# Antibody Fv against a putative Se/S carrier protein-like domain-containing protein from the Terrabacteria group

Target sequence: MRAKRPTLVITFPTTTAALSWERQCMERKVPGRLIPVPVTITADCGLAWAMPLAERGRLSEMDGPYSALFEMEL

Starting Fv, numbered sequentially along each chain: VH: QVQLQESGPGLVKPSETLSLTCAVSGHPITRGASWGWIRQPPGRGLEWIGSIFYTGYTYTNPSLKSRATISVDTSKNQFSLKLNSVTAADTAVYYCARFDLAKGAFDYWGQGTLVTVSS VL: DIQLTQSPSFLSASVGDRVTIICRASQGIFSFLAWYQQKPGKAPKLLIYAASSLQSGVPSRFSGSGSGTEFTLTISSLQPEDFATYYCQQGLTPEATFGQGTKVEIK

Folding the sequences together gives this model.
Amino acid sequence: MRAKRPTLVITFPTTTAALSWERQCMERKVPGRLIPVPVTITADCGLAWAMPLAERGRLSEMDGPYSALFEMEL
Amino acid sequence: QVQLQESGPGLVKPSETLSLTCAVSGHPITRGASWGWIRQPPGRGLEWIGSIFYTGYTYTNPSLKSRATISVDTSKNQFSLKLNSVTAADTAVYYCARFDLAKGAFDYWGQGTLVTVSS
Amino acid sequence: DIQLTQSPSFLSASVGDRVTIICRASQGIFSFLAWYQQKPGKAPKLLIYAASSLQSGVPSRFSGSGSGTEFTLTISSLQPEDFATYYCQQGLTPEATFGQGTKVEIK
Repeated sequence: MRAKRPTLVITFPTTTAALSWERQCMERKVPGRLIPVPVTITADCGLAWAMPLAERGRLSEMDGPYSALFEMEL
Repeated sequence: QVQLQESGPGLVKPSETLSLTCAVSGHPITRGASWGWIRQPPGRGLEWIGSIFYTGYTYTNPSLKSRATISVDTSKNQFSLKLNSVTAADTAVYYCARFDLAKGAFDYWGQGTLVTVSS
Repeated sequence: DIQLTQSPSFLSASVGDRVTIICRASQGIFSFLAWYQQKPGKAPKLLIYAASSLQSGVPSRFSGSGSGTEFTLTISSLQPEDFATYYCQQGLTPEATFGQGTKVEIK
């Protein structure tokens, strides 16, 4: 079994918001990636941003909008 | 250091519009935060009204969504609240505050301004 | 929407007492909980964020713990300046929600 890591998962109201978030992260070198929304999460958009939970402080570099924050092991 | 200060009329007549402005100093209205309005009726608890990102995207308490409008003017480093069709139930101390996205919390608050709705 | 319920609503205590306030969320909010102190006529002041992180300038006698649906604010040795009302707030969503408050006053 692969070791799971503490992960911050961010959901979005629209696909456009999720793609904007990814672009911001790429430009600012914030670690993470877009993933399909995990099956345990209900969201308006099918994309979520997954990043190391320890990097939560990087949210100070980001714009919304976003819908919710989740902590999970991935 | 971030400082926030509410301004606007302290007395509003029923059915009219309550209008407040928050002036922000020591920090630009920019990314990494949202900017919120919270009210507290006398002797009661805190009620979040809504918040705005510097891009203009807003979140509003569903119970107030039909009456509340929040706006931002980044060139003046200010954000504002308009609440339409007020009644005596809207009498409260109104606070503006900065919500820090990394903390998930309002880390800076204005001193608050009492708005009374009365004939 | 997420509802927060604090207990007790009212607490009478003496200087030097250990005080514990509980916040319960209507659904899991992970560690996205903040605590505030409010004195009469003043704005709320952030004490704790992310369930257990101490805000800059807040005395170390304040601590927070918990995750999921139950969170605790503890004052290890109550001081005269700590008599106030305390609020919790959820930060899971941009739609902030506050608990109803806990008033701590002199026994």

All structures and binding effects here are computed rather than measured.

## The CDR3 loops and heavy CDR1

The first variant is heavy G104Q/light G91A. Heavy Gly104 has no steady contact, and light Gly91 only grazes target Leu69. The pair is expected to strengthen the complex and becomes the reference. Heavy Gln104 hydrogen-bonds to target Tyr66 and packs against Leu69, while light Ala91 still just grazes it and light Phe32 leaves target Arg56. The glutamine's reach probably helps, although neither replacement is tested alone.

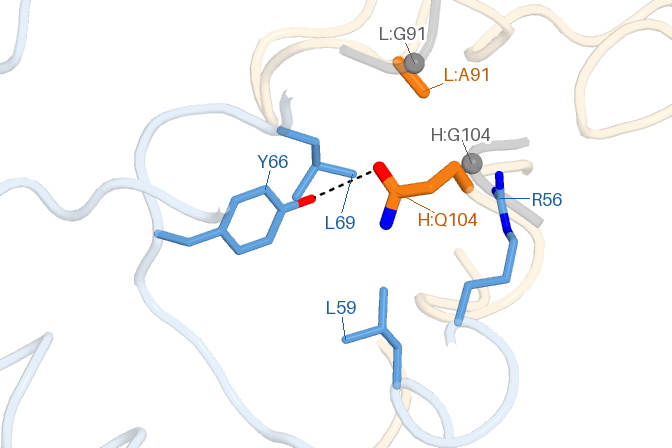
Heavy G104Q/light G91A near target Arg56, Leu59, Tyr66 and Leu69, with old side chains gray, new ones orange and target residues blue. The close-ups each come from a single predicted structure, whose polar contacts are dashed; the text counts only contacts that most of the models share.

In heavy R31L/A102F, the original Arg31 lies against target Glu61 and the like-charged Arg28, while Ala102 touches target Gly57 and bonds through its backbone to Arg56. Predicted binding deteriorates sharply. Heavy Leu31 keeps only Glu61, and heavy Phe102 adds packing on Arg56. Losing a positive charge beside the glutamate, or crowding the helix with a ring, may outweigh any relief of repulsion.

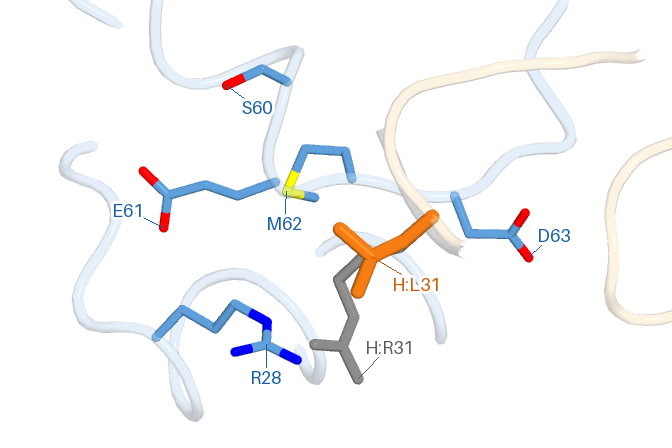
Heavy R31L beside target Arg28, Glu61 and Asp63.

## Around target Pro65 and Glu71

Heavy A33G/Y57I with light S31I replaces, respectively, a faint contact with target Met62, a ring on Pro65 and a hydrogen bond to Glu71. Against the reference, the computed outcome is negative for binding. Heavy Ile57 still meets Pro65, and heavy Gly33 takes over heavy Gly32's backbone bond to Met62. However, light Ile31 cannot bond to Glu71 and heavy Arg31 loses its packing, plausible costs despite a new bond from heavy Asp100 to target Ser60.

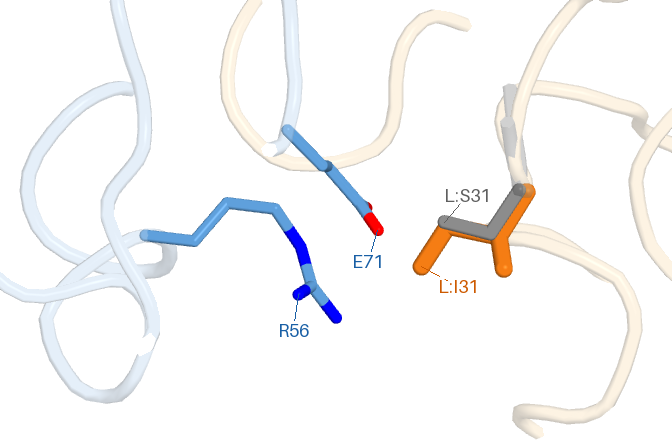
Light S31I near target Arg56 and Glu71.

Heavy F53R/light F32Y changes two rings, the heavy one covering target Asp63, Gly64 and Tyr66, the light one Leu8, Leu69 and Glu71. The variant is predicted to reduce affinity. Heavy Arg53 gains a salt bridge to Asp63 and a bond to the target Met62 backbone, but abandons Gly64 and Tyr66. Light Tyr32 trades Leu8 for target Arg56 and bonds to Glu71, which light Ser31 releases. The new polar contacts apparently do not repay the lost packing.

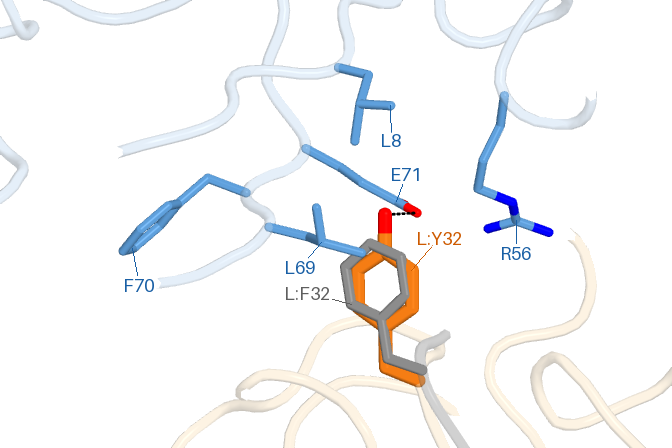
Light F32Y among target Leu8, Arg56, Leu69 and Glu71.

## Heavy-chain contacts from target Leu59 to Tyr66

Heavy D100E lengthens an aspartate that has no steady target contact. Modelled affinity rises, and the replacement joins the reference. Heavy Glu100 only brushes target Ser60. The extra methylene may bring the carboxylate within reach of the serine hydroxyl, but so faint a contact does not fully explain the gain.

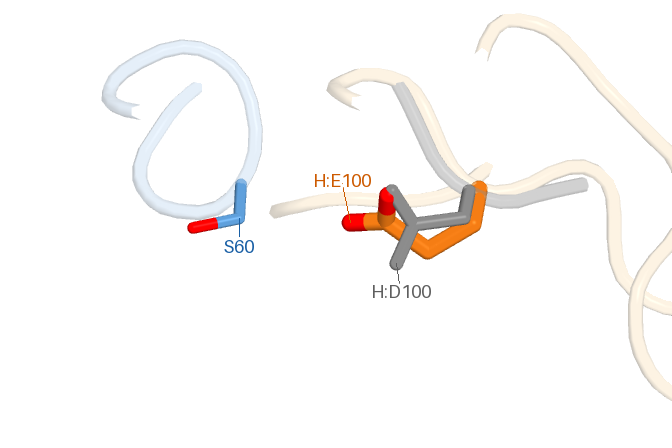
Heavy D100E near target Ser60.

Next comes heavy G32K/Y57F with light F32L. Heavy Gly32 bonds backbone to backbone with target Met62, heavy Tyr57 rests on Pro65, and light Phe32 spans Leu8, Leu69, Phe70 and Glu71. The combination is expected to weaken the complex greatly. Heavy Phe57 keeps Pro65 and adds target Pro13. Heavy Lys32 packs widely but loses the backbone bond and approaches positive target Arg28, while light Leu32 retains only Leu69. Either loss could account for the drop.

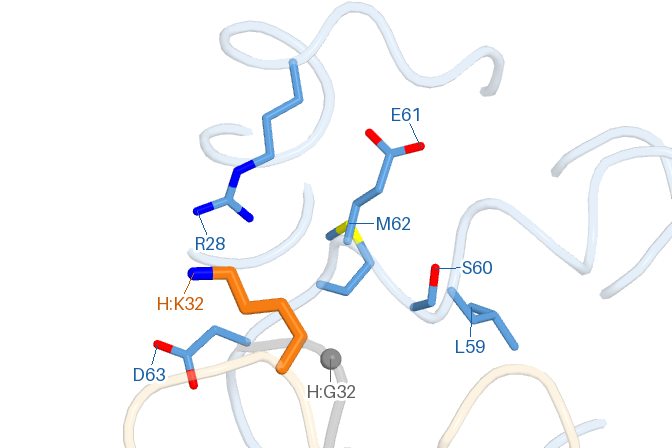
Heavy G32K beside target Arg28 and the Leu59 to Asp63 stretch.

Heavy L101Y replaces a leucine packed against target Leu59 and Tyr66. Binding deteriorates in the prediction. Heavy Tyr101 touches the same two residues, so the contacts offer no clear explanation. The site may simply fit a branched aliphatic group better than a long, polar-tipped ring.

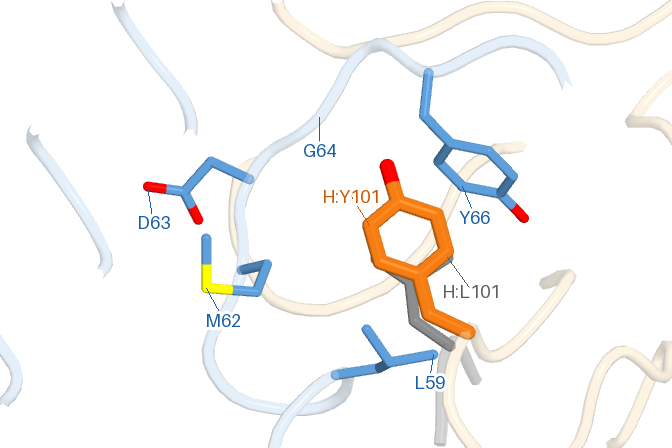
Heavy L101Y near target Leu59 and Tyr66.

Heavy G32R/F53Y with light S31K alters the backbone partner of target Met62, the ring on Gly64, Pro65 and Tyr66, and the serine bonded to Glu71. The computed outcome is strongly negative relative to the reference. Heavy Arg32 bonds through its backbone to target Asp63 instead of Met62, heavy Tyr53 loses Tyr66, and light Lys31 scarcely reaches Glu71. Offering positive charges to these acidic residues seems a poor substitute for the close fit of small residues.

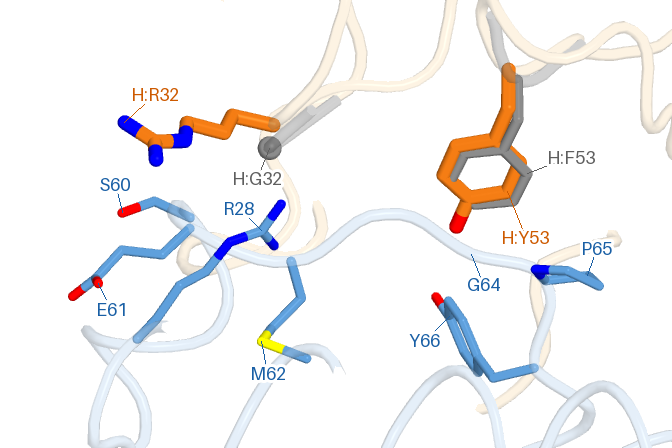
Heavy G32R/F53Y near target Glu61, Met62, Gly64, Pro65 and Tyr66.

In heavy F99W/E100Y with light S31Y, the outgoing heavy residues lightly touch target Tyr66 and Ser60, and the light serine bonds to Glu71. The prediction marks this variant as strongly affinity-reducing. It yields no reliable binding geometry, so its contacts cannot be read. Three enlarged side chains may be too much bulk.

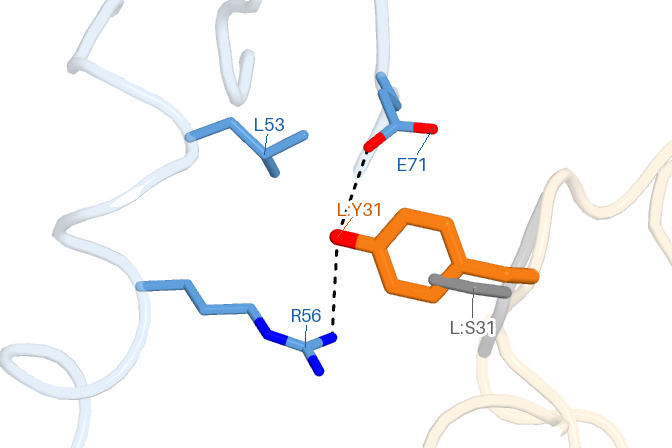
Light S31Y with target Leu53, Arg56 and Glu71.

## Light CDR3 and the target strand

Light L92H/P94A/A96P reworks one loop, where Leu92 bonds backbone to backbone with target Leu69, Pro94 packs against target Tyr66, and Ala96 has no steady contact. Predicted affinity rises, and all three replacements enter the reference. Light His92 keeps its backbone bond, adds another bond to the Leu69 backbone and packs against target Phe70. Light Ala94 holds Tyr66 and gains a backbone bond with target Ser67, plausibly because alanine has the amide hydrogen that proline lacks. Light Pro96 makes no steady contact but might stiffen the loop. Their separate shares are unknown.

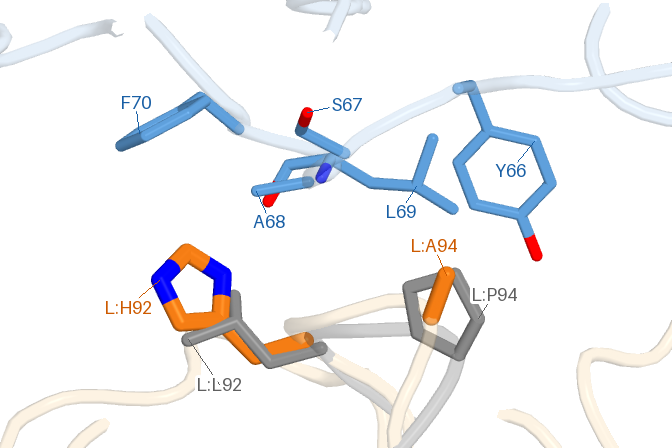
Light L92H/P94A along target Tyr66 to Phe70.

Heavy F53Y with light F32Y/H92S adds hydroxyls to the rings on target Gly64 to Tyr66 and on Leu8 and Leu69 to Glu71, and shortens the histidine at Leu69 and Phe70. This is expected to weaken the complex. Heavy Tyr53 keeps its contacts. Light Tyr32 again bonds to Glu71 but leaves Leu8 and Phe70, and light Ser92 retains only the backbone pairing. Thinner cover of the target's hydrophobic strand residues is a likely cause.

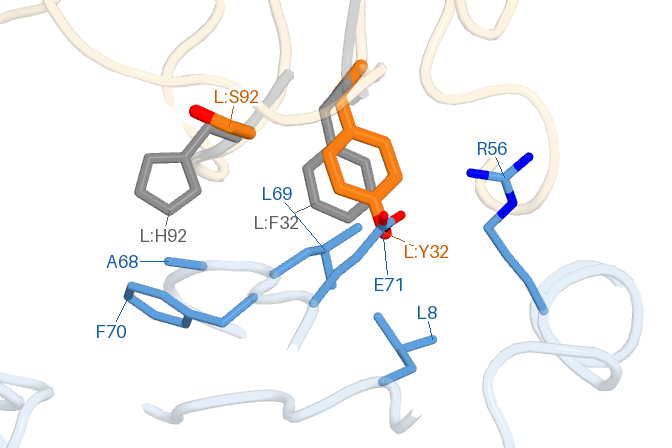
Light F32Y/H92S near target Leu8, Leu69, Phe70 and Glu71.

## Heavy CDR3 and the surrounding loops

Heavy G32I/E100H/Q104D replaces three hydrogen-bonding residues. Gly32 pairs with target Met62, Glu100 by now bonds to target Ser60, and Gln104 bonds to target Tyr66 while touching Leu69. Modelled binding deteriorates severely. All three bonds disappear, probably outweighing a new salt bridge from heavy Asp104 to target Arg56. Like lysine and arginine, isoleucine at heavy 32 loses the Met62 pairing, suggesting that this backbone fit needs glycine.

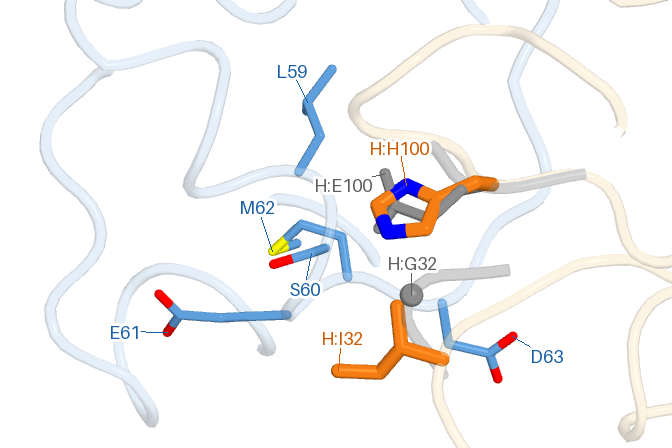
Heavy G32I/E100H beside target Ser60, Glu61 and Met62.

Heavy Y59A/light F30L removes two rings. The tyrosine packs against target Pro65 and bonds to the Tyr66 backbone, and the phenylalanine lies on target Phe70 and Glu71. Compared with the reference, the computed outcome is very unfavorable. Heavy Ala59 makes no steady contact, whereas light Leu30 keeps both partners, although light Phe32 slips off target Leu8. The missing tyrosine is the more obvious suspect, but is not isolated.

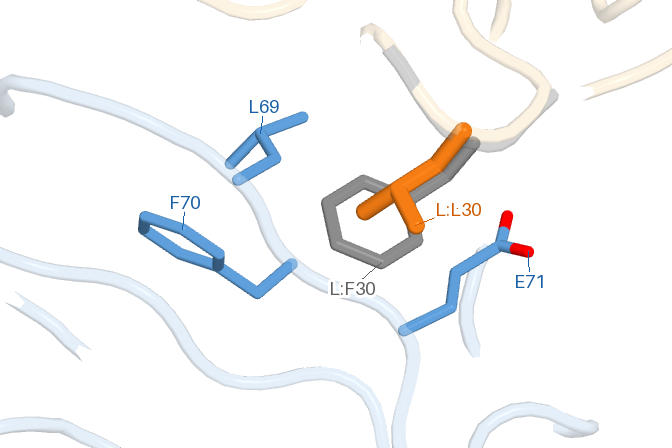
Light F30L near target Leu69, Phe70 and Glu71.

Heavy Y57V/Q104W changes the tyrosine on target Pro65 and the glutamine at Tyr66 and Leu69. It is predicted to be affinity-reducing. Heavy Val57 still touches Pro65, and heavy Trp104 packs against target Leu59 and Leu69 without the Tyr66 bond. Heavy Gly32 also loses its bond to target Met62. Added hydrophobic bulk seems not to compensate for these hydrogen bonds.

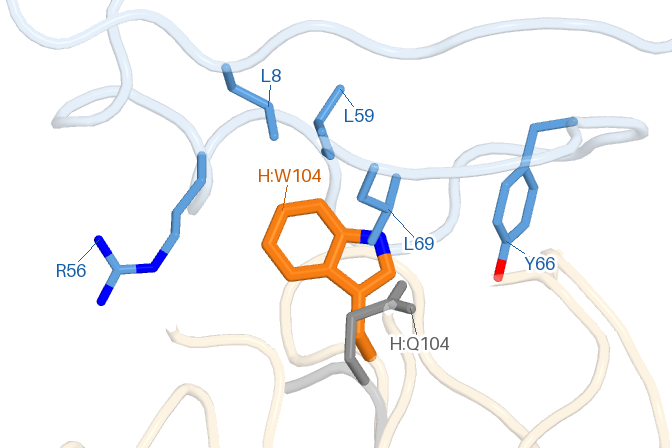
Heavy Q104W among target Leu59, Tyr66 and Leu69.

Light F32Y/A91L/T93N involves the ring spanning target Leu8 and Leu69 to Glu71, an alanine grazing Leu69, and a threonine grazing Ser67 and Ala68. Expected affinity falls steeply. Light Tyr32 shifts as before, and light Leu91 and Asn93 make only faint contacts. Heavy Glu100 and light Ser31 lose their hydrogen bonds, and light Ala94 leaves target Tyr66. Such scattered losses suggest that the larger leucine may disturb the neighboring loops.

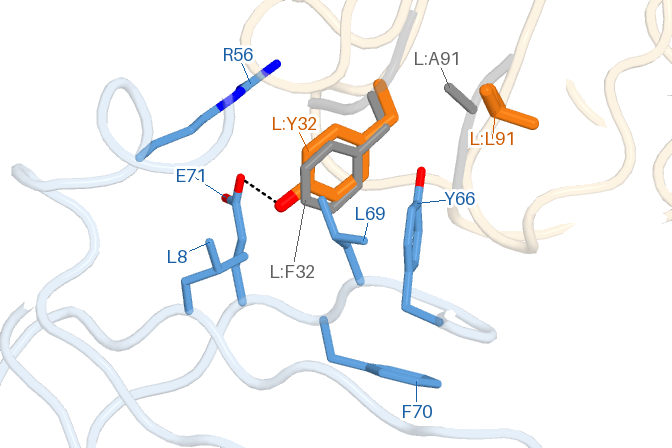
Light F32Y/A91L near target Leu8, Tyr66, Leu69 and Glu71.

Heavy L101N/light F30V replaces the leucine on target Leu59 and Tyr66 and the ring on Phe70 and Glu71. The pair is expected to weaken the complex substantially. Heavy Asn101 keeps Leu59 and bonds to the target Met62 backbone but loses Tyr66, while light Val30 loses Phe70. Uncovering both target aromatics probably costs more than the new bond returns.

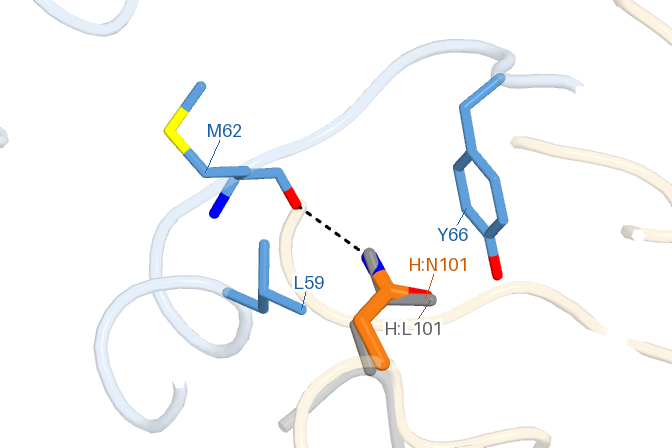
Heavy L101N near target Leu59, Met62 and Tyr66.

## What the target wants from a binder

The best design carries heavy D100E/G104Q and light G91A/L92H/P94A/A96P. It is predicted to bind far better than the start, with a confidently modelled interface.

Final sequence: VH: QVQLQESGPGLVKPSETLSLTCAVSGHPITRGASWGWIRQPPGRGLEWIGSIFYTGYTYTNPSLKSRATISVDTSKNQFSLKLNSVTAADTAVYYCARFELAKQAFDYWGQGTLVTVSS VL: DIQLTQSPSFLSASVGDRVTIICRASQGIFSFLAWYQQKPGKAPKLLIYAASSLQSGVPSRFSGSGSGTEFTLTISSLQPEDFATYYCQQAHTAEPTFGQGTKVEIK

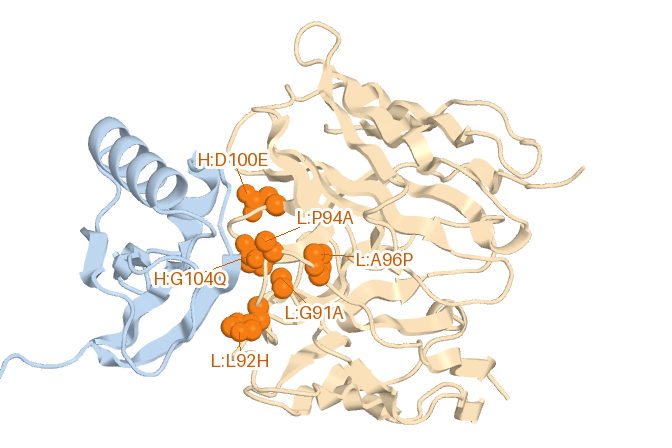
The final complex, with the target pale blue, the binder pale orange and side chains that differ from the start as orange spheres.

The predictions favor close packing on the target's hydrophobic residues: leucine at heavy 101 for Leu59 and Tyr66, aromatics at heavy 53, 57 and 59 around Pro65, and phenylalanines at light 30 and 32 over Phe70 and, for the latter, Leu8 and Leu69.

They also favor backbone pairing, with heavy Gly32 at target Met62, light His92 at Leu69 and light Ala94 at Ser67. Polar side chains of suitable length complete the fit: heavy Glu100 for target Ser60, heavy Gln104 for Tyr66 and light Ser31 for Glu71. Heavy Arg31 stays beside target Glu61, and heavy 102 and light 91 stay small.

The models argue against any tested side chain at heavy 32, bulk at light 31, tyrosine at light 32 or heavy 101, and salt bridges gained at the expense of packing. Only heavy D100E and L101Y are tested alone, so the other preferences are inferred from combinations.